Designing a minibinder for a phage gp6-like head-tail connector protein

The target is the phage gp6-like head-tail connector protein from Clostridium.

Target sequence: MTTTVPEGILEMIKAYLHITWEDANTELNLIDAIESSVAYLQGIAGVSAIDFEVNRLARDLLKDRCRYINSQALEVFEKNFASELMSLHIQSLVDSQPDVVEV

Starting binder sequence: SEESEEERRRRRRRLLRNRRIMANIFEKLIRNVYEGRFPGEDREIDYEIMKSEVRKNFGEYFSDEELEEIFEEAERRYRRQ

Modelled complex:
């Protein structure tokens, strides 16, 4: 099992998608969707890592991107979530600014 | 065990009221939209979304007129390269 997906994230996504049964192929496909979505969102934010336990906007986007992948609707995800993706980028840019000391 | 969230919120407010920093942020946003960093279907639509989100994120610190002035300056900087 590849372990680049935090354990809590996998359980959260399963719950969100109402996946109550387990087979290896379904779980592997979900892990791939999560890994793809994490990389995508980190690219949008312009950071190497997002803490999905703390960043609610990013966590909600991860859940929704996985849902779109799972329903074979990924091609419209960016259009439907364009505002949220832009907000994620803006917040990350602000957070990345160095402190300014004014005298 | 300190109140780091409150300190982070205070620092963010100080940063956002600095117009020089805001112009730099807006220029980077404009660059990212026009250079395809946001995978929208239409650059013009992405640009309008960017302006709307900027108003949501920064309207507490600047009037709409001030935000438009900062956007126009950032656009001029981007076009000059």
């Amino acid at each position: 099992m590849t372990t680049t997906v935090p354990e809590g994230i996998l359980e959260m996504i399963k719950a969100y998608l109402h996946i109550t049964w387990e087979d290896a192929n379904t779980e592997l496909n979900l892990i791939d969707a999560i890994e793809s979505s994490v990389a995508y969102l980190q690219g949008i934010a312009g950071v190497s890592a997002i803490d999905f336990e703390v960043n609610r906007l990013a966590r909600d986007l991860l859940k929704d991107r996985c849902r779109y992948i799972n329903s074979q609707a990924l091609e419209v995800f960016e259009k439907n979530f364009a505002s949220e993706l832009m907000s994620l980028h803006i917040q990350s840019l602000v957070d990345s600014q160095p402190d300014v000391v004014e005298v | 065990s300190e109140e780091s969230e409150e300190e982070r919120r205070r620092r963010r407010r100080r940063l956002l009221r600095n117009r020089r920093i805001m112009a730099n942020i807006f220029e980077k946003l404009i660059r990212n939209v026009y250079e395809g960093r946001f995978p929208g279907e239409d650059r013009e639509i992405d640009y309008e979304i960017m302006k709307s989100e900027v108003r949501k994120n920064f309207g507490e610190y600047f009037s709409d007129e001030e935000l438009e002035e900062i956007f126009e300056e950032a656009e001029r900087r981007y076009r000059r390269q």

Every structure and outcome described here is a computed prediction, not a measurement.

1. Problem: Binder loop residue E41 only grazes target K79. What does E41Y do to the starting design, our baseline? Solution: Predicted binding is about the same, so the baseline stays. Y41 packs against K79, but this extra contact seems to count for little.

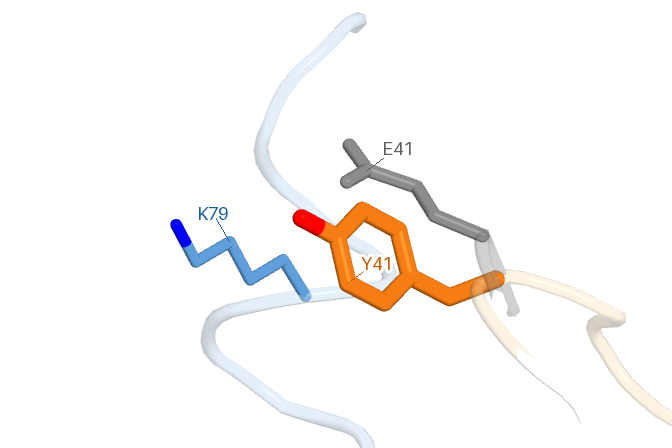
E41Y beside target K79, with the old side chain in gray, the new one in orange and the target in blue. Only one of the repeated predictions is pictured each time, with dashes for its possible hydrogen bonds; the description keeps to bonds found in a majority of the models.

2. Problem: R12, in the binder's first helix, rests against target V94. How does R12Y fare? Solution: It comes out level in the prediction and is not kept. Y12 also packs on V94, and binder R11 gains a salt bridge to target D95. The ring probably just substitutes for arginine's hydrocarbon stem.

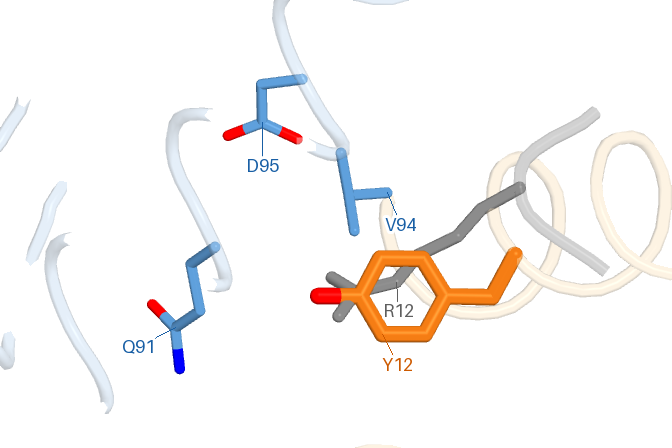
R12Y with target Q91, V94 and D95.

3. Problem: K28, in the binder's second helix, packs on target L93, and E53, in the third, on target S83 and M86. What follows from K28L/E53H? Solution: Predicted binding is weaker, and both substitutions are dropped. The candidate has no reliable placement on the target, so its contacts cannot be read. Histidine's ring may fit poorly where glutamate lay, but the pair leaves the cause open.

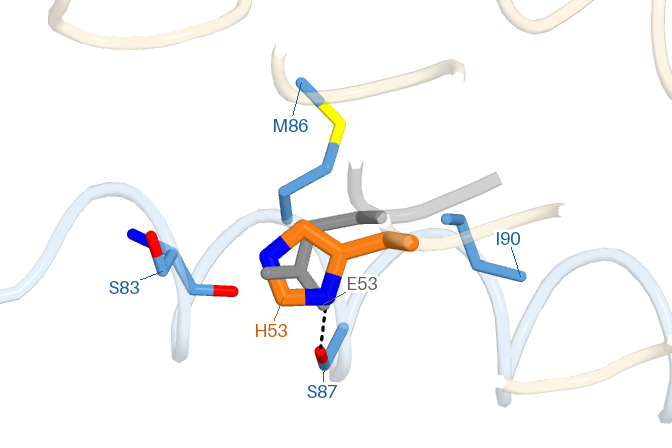
E53H with target S83, M86, S87 and I90.

4. Problem: N32, in the binder's second helix, hydrogen-bonds to target H89, while M50, in the third, contacts target M86. Does N32M/M50L help? Solution: This candidate comes out behind in the prediction and is set aside. Its binding geometry is uncertain. Methionine cannot reproduce asparagine's hydrogen bond, and leucine is shorter and more branched than methionine; either could matter.

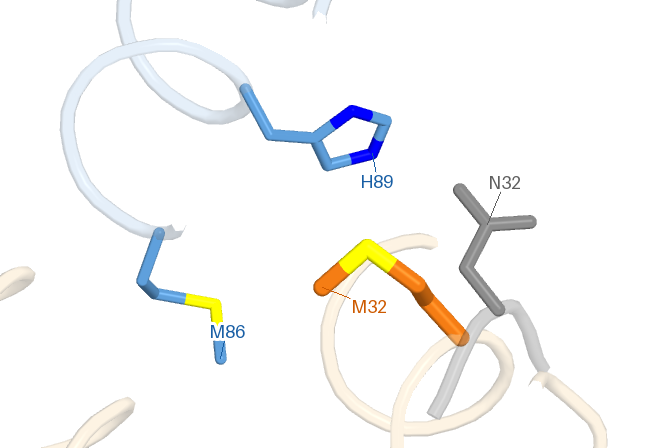
N32M with target M86 and H89.

5. Problem: Binder M50 and E53 both lie against target M86, and E53 also meets S83. What happens when M50V/E53L puts branched hydrocarbons at both sites? Solution: Predicted binding is weaker, so the baseline stands. Again the model finds no dependable arrangement. This patch may prefer long, flexible side chains, though neither position is tested alone.

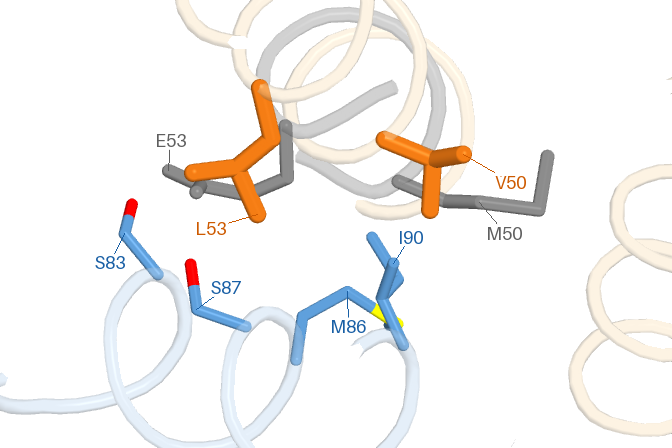
M50V/E53L with target S83, M86, S87 and I90.

6. Problem: I25, in the binder's second helix, sits against target L93, V94 and Q97. Does moving its branch point with I25L matter? Solution: The prediction is essentially unchanged, and I25 stays. Leucine reaches the same residues, suggesting that this largely nonpolar patch accepts either shape.

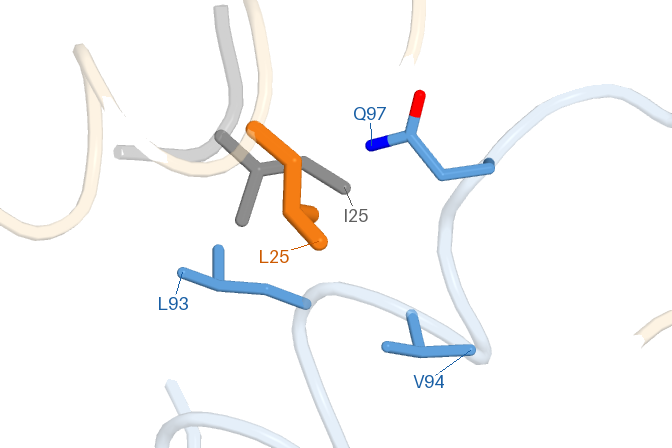
I25L with target L93, V94 and Q97.

7. Problem: In the binder's first helix, L15 brushes target V94, Q97, P98 and D99, and L16 packs on V94. What do the larger rings of L15F/L16F bring? Solution: The candidate ties in the prediction and is not adopted. F15 packs on Q97 and F16 on V94, but binder I21 loses target Q97 and binder I49 loses target S83. Gains and losses may cancel.

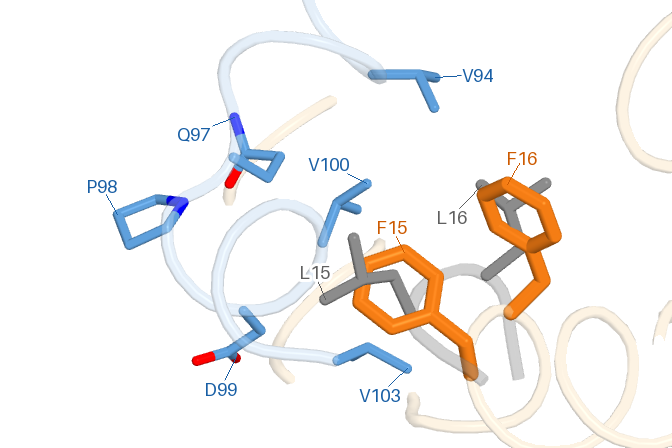
L15F/L16F with target V94, Q97, P98, D99, V100 and V103.

8. Problem: R14, in the binder's first helix, forms a salt bridge with target D99, while binder loop residue R37 has no consistent partner. How does R14Y/R37L compare? Solution: Predicted binding hardly moves, and the baseline remains. Y14 trades the salt bridge for packing on target V101, and L37 just skims target I44. That salt bridge appears replaceable.

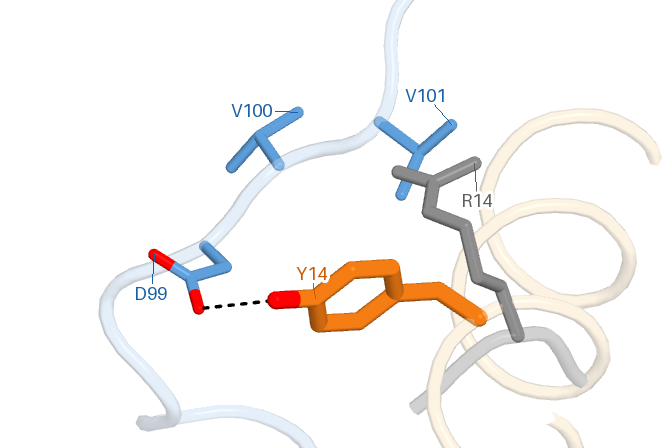
R14Y with target D99, V100 and V101.

9. Problem: Binder L16 contacts target V94, and P39, in a binder loop, contacts target E78. What comes of trimming both with L16A/P39G? Solution: The candidate comes out behind in the prediction and is discarded. It cannot be placed on the target with confidence. Both substitutions remove nonpolar surface, and glycine may also loosen a loop that proline holds in shape.

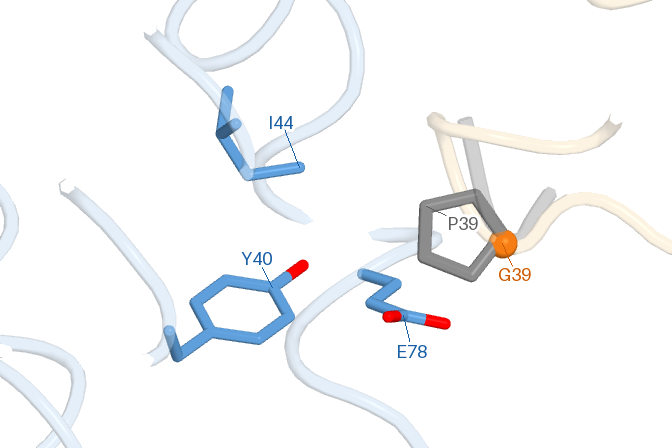
P39G with target Y40, I44 and E78.

10. Problem: Binder I25 packs on target L93, V94 and Q97, and binder loop residue F38 on target M86 and H89. How do the smaller side chains of I25V/F38L fare? Solution: Predicted binding is stronger, and this becomes the baseline. V25 and L38 keep the same partners, while binder L15 now packs on target V94 and binder P39 on target L85. Less bulk may let neighboring residues settle closer, although neither substitution can be credited alone.

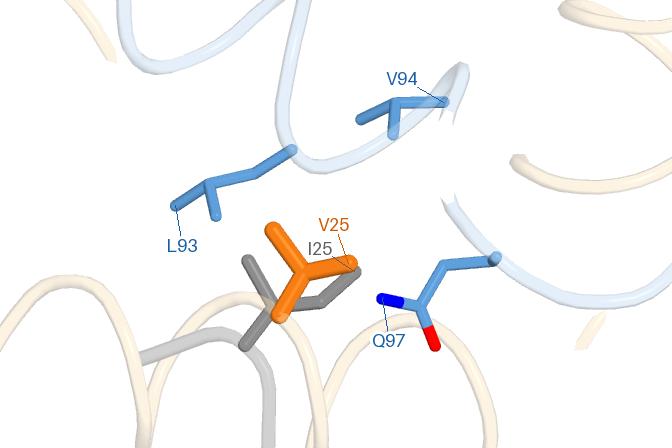
I25V with target L93, V94 and Q97.

11. Problem: R11, in the binder's first helix, hydrogen-bonds to the backbone of target D95 and Q97, and both packs and forms a salt bridge with D99. Binder L38 touches target M86 and H89. What does R11K/L38M change? Solution: The two designs are about even in the prediction, so R11 and L38 stay. K11 retains the backbone bonds and packing but loses the salt bridge, and M38 keeps leucine's partners. Both replacements apparently preserve enough of the original chemistry.

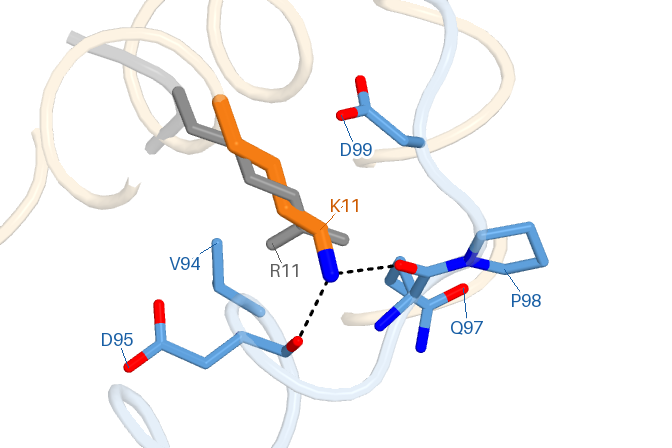
R11K with target V94, D95, Q97, P98 and D99.

12. Problem: L29, in the binder's second helix, lies against target I90 and L93. N57, in the third, packs on I90 and hydrogen-bonds to target S87 and Q91. What is the effect of L29K/N57D? Solution: Predicted binding is far weaker, and the pair is rejected. No trustworthy complex emerges. Both substitutions put charge beside nonpolar I90, where shedding water is probably costly, and aspartate lacks asparagine's hydrogen-bond donor.

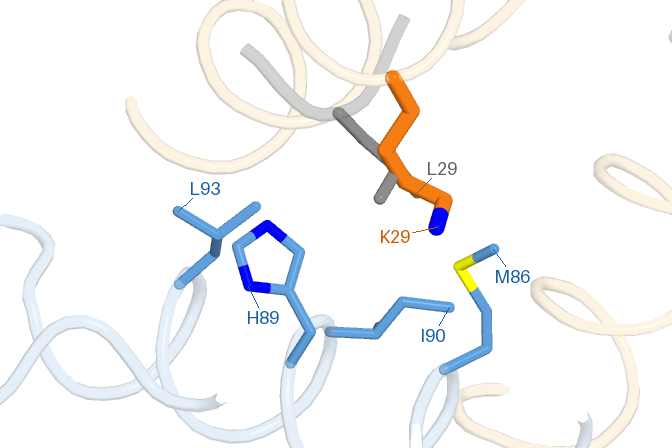
L29K, overlaid on the baseline's pose, with target M86, H89, I90 and L93.

13. Problem: Binder L29 packs on target I90 and L93, while V33, a helical turn away, scarcely reaches target M86. What does shifting bulk with L29A/V33I do? Solution: It comes out ahead in the prediction and is the new baseline. A29 only grazes target H89 and L93, but I33 now packs on M86. Binder M22 and N32 gain packing on target V94 and H89, respectively, and binder E53 hydrogen-bonds to target S83. Binder P39, N57 and F58 lose packing on target L85, I90 and V94, respectively. The pair may reseat the helix in a way that outweighs those losses.

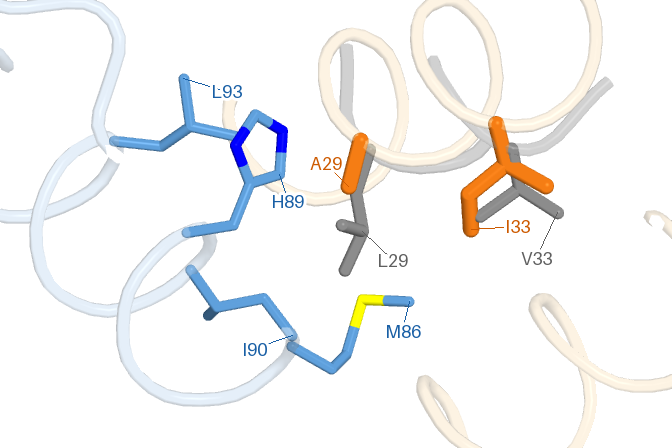
L29A/V33I with target M86, H89, I90 and L93.

14. Problem: Binder N32 both hydrogen-bonds to and packs on target H89. How does the shorter side chain of N32S perform? Solution: Predicted binding is stronger, and S32 joins the baseline. Serine keeps both interactions. Binder F58 gains packing on target S87 and Q91, while binder M22 loses target V94 and binder E53 loses its hydrogen bond to target S83. A compact hydroxyl plausibly satisfies H89 with less crowding.

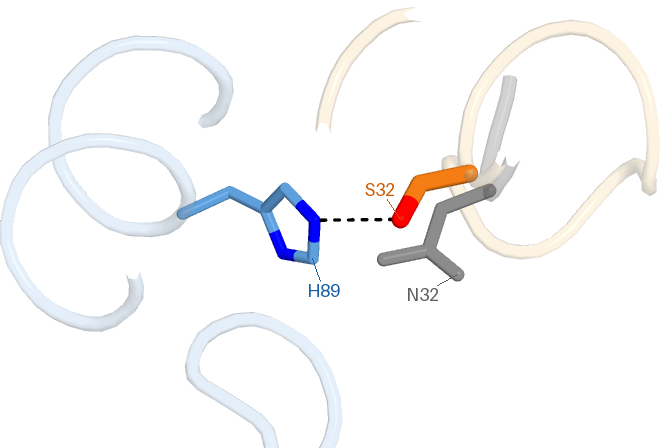
N32S with target H89.

15. Problem: Binder V25 contacts target L93, V94 and Q97, and binder P39 now packs on target I44 and E78. Where does V25I/P39S land? Solution: It comes out far behind in the prediction and is dropped. I25 keeps valine's partners, but S39 loses I44 and only brushes E78. Binder R11 loses its backbone bonds to target D95 and Q97, and binder R14 its salt bridge to target D99. Removing proline may unsettle the fit, though the added bulk at position 25 could contribute.

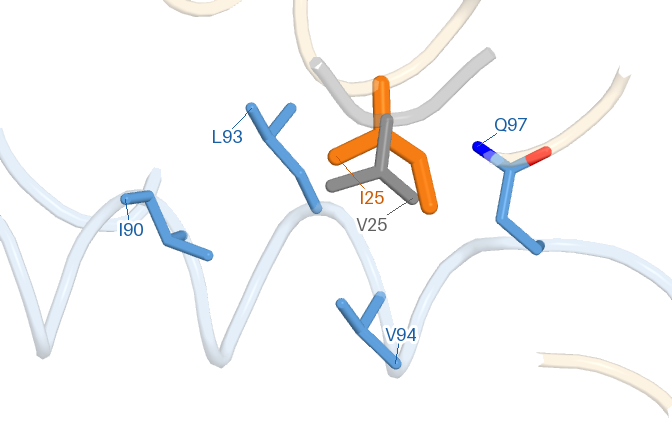
V25I with target I90, L93, V94 and Q97.

16. Problem: Binder P39 rests on target I44 and E78. What does P39E do by itself? Solution: Predicted binding is far weaker, so proline stays. E39 brings a negative charge close to E78. Binder F58 loses target S87 and Q91, though binder M22 regains target V94. Repulsion probably adds to the loss of proline's packing and rigidity, a loss shared with the glycine and serine candidates.

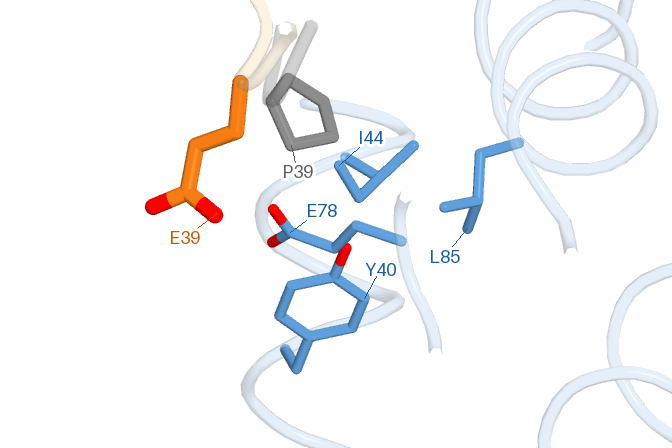
P39E with target Y40, I44, E78 and L85.

17. Problem: Binder K28 lies along target L93. How does K28L do on its own? Solution: The prediction shows no real difference, and K28 is retained. L28 also packs on L93, and binder R14 picks up target E102. The site seems to need hydrocarbon more than charge. That casts suspicion on E53H in candidate 3, although the baseline has since changed.

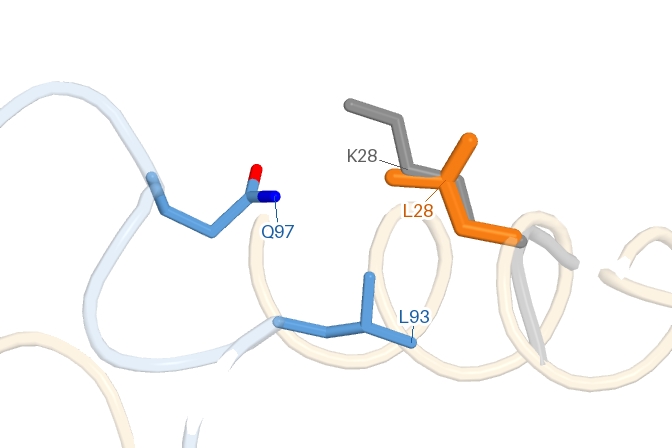
K28L with target L93 and Q97.

18. Problem: Binder K28 touches target L93, and I49, in the third helix, packs on target A82, S83 and M86. What results from K28R/I49T? Solution: The candidate comes out far behind in the prediction and is not kept. R28 holds L93 and adds a hydrogen bond to target S96, while T49 keeps A82 and S83 but loses M86. Binder I45 and M22 gain target M86 and V94, respectively, and binder F58 loses target S87 and Q91. The smaller, polar threonine is the likelier cause, though it is not tested separately.

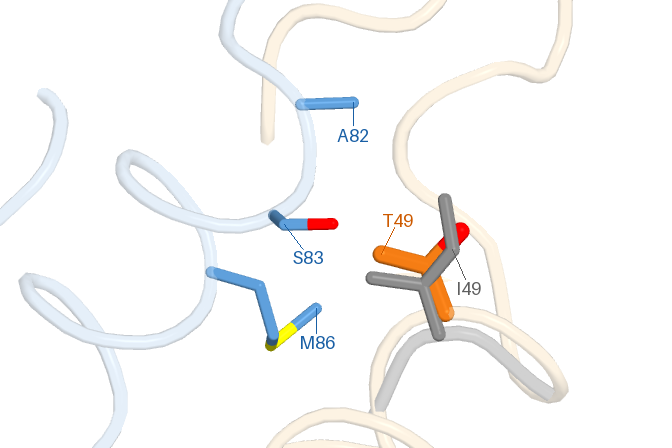
I49T with target A82, S83 and M86.

19. Problem: Binder A29 lightly touches target I90 and L93, and binder L38 packs on target M86 and H89. What is the outcome of A29S/L38F? Solution: Predicted binding is far weaker, and the baseline holds. S29 makes only glancing contacts, while F38 extends its packing to target I44 and L85. However, binder S32 loses both interactions with H89, and binder F58 loses target S87. The ring may crowd the H89 region, or the hydroxyl may suit its nonpolar surroundings poorly.

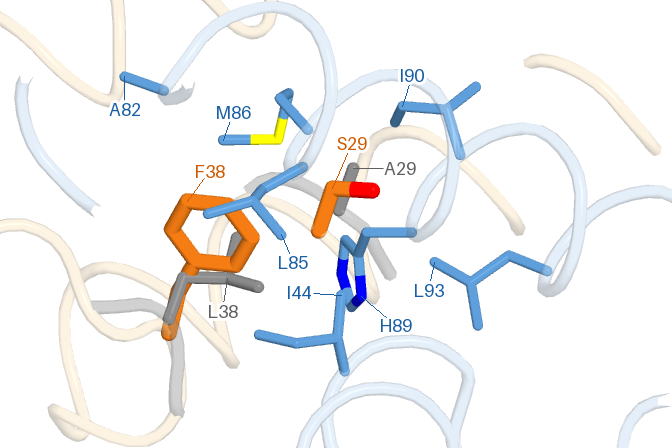
A29S/L38F with target I44, A82, L85, M86, H89, I90 and L93.

The best design overall is candidate 14, which carries I25V/L29A/N32S/V33I/F38L. Its predicted binding is far stronger than the starting design's, and its interface is modelled with confidence.

Final binder sequence: SEESEEERRRRRRRLLRNRRIMANVFEKAIRSIYEGRLPGEDREIDYEIMKSEVRKNFGEYFSDEELEEIFEEAERRYRRQ

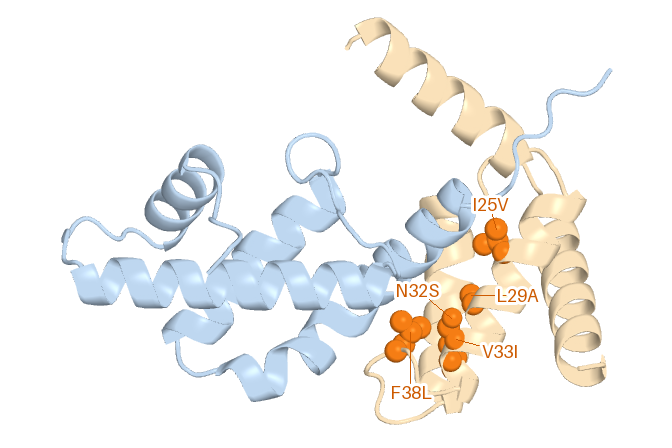
The final complex, with the target in pale blue, the binder in pale orange and side chains that differ from the start as orange spheres.

The predictions favor a binder that covers the target helix from A82 to V94 with nonpolar side chains of modest size. Binder I33, L38, I49 and M50 surround target M86, binder F58 meets target I90, and binder L15, L16, V25 and the stem of K28 cover target L93 and V94. Alanine at binder position 29 is favored together with isoleucine at 33. The clearest single-position preferences are a small hydrogen-bonding serine at 32, facing target H89, and proline at 39, against target I44 and E78.

Polar contacts complete the modelled interface. Binder E53 and N57 hydrogen-bond to target S87, and binder R11, R12 and R14 engage target D95 through D99, although individual salt bridges there appear replaceable. The predictions argue against negative charge beside target E78 and, less certainly because those substitutions come in pairs, against charge near target I90, a polar residue at binder position 49, and replacing binder M50 or E53. They give no reward for simply adding aromatic bulk.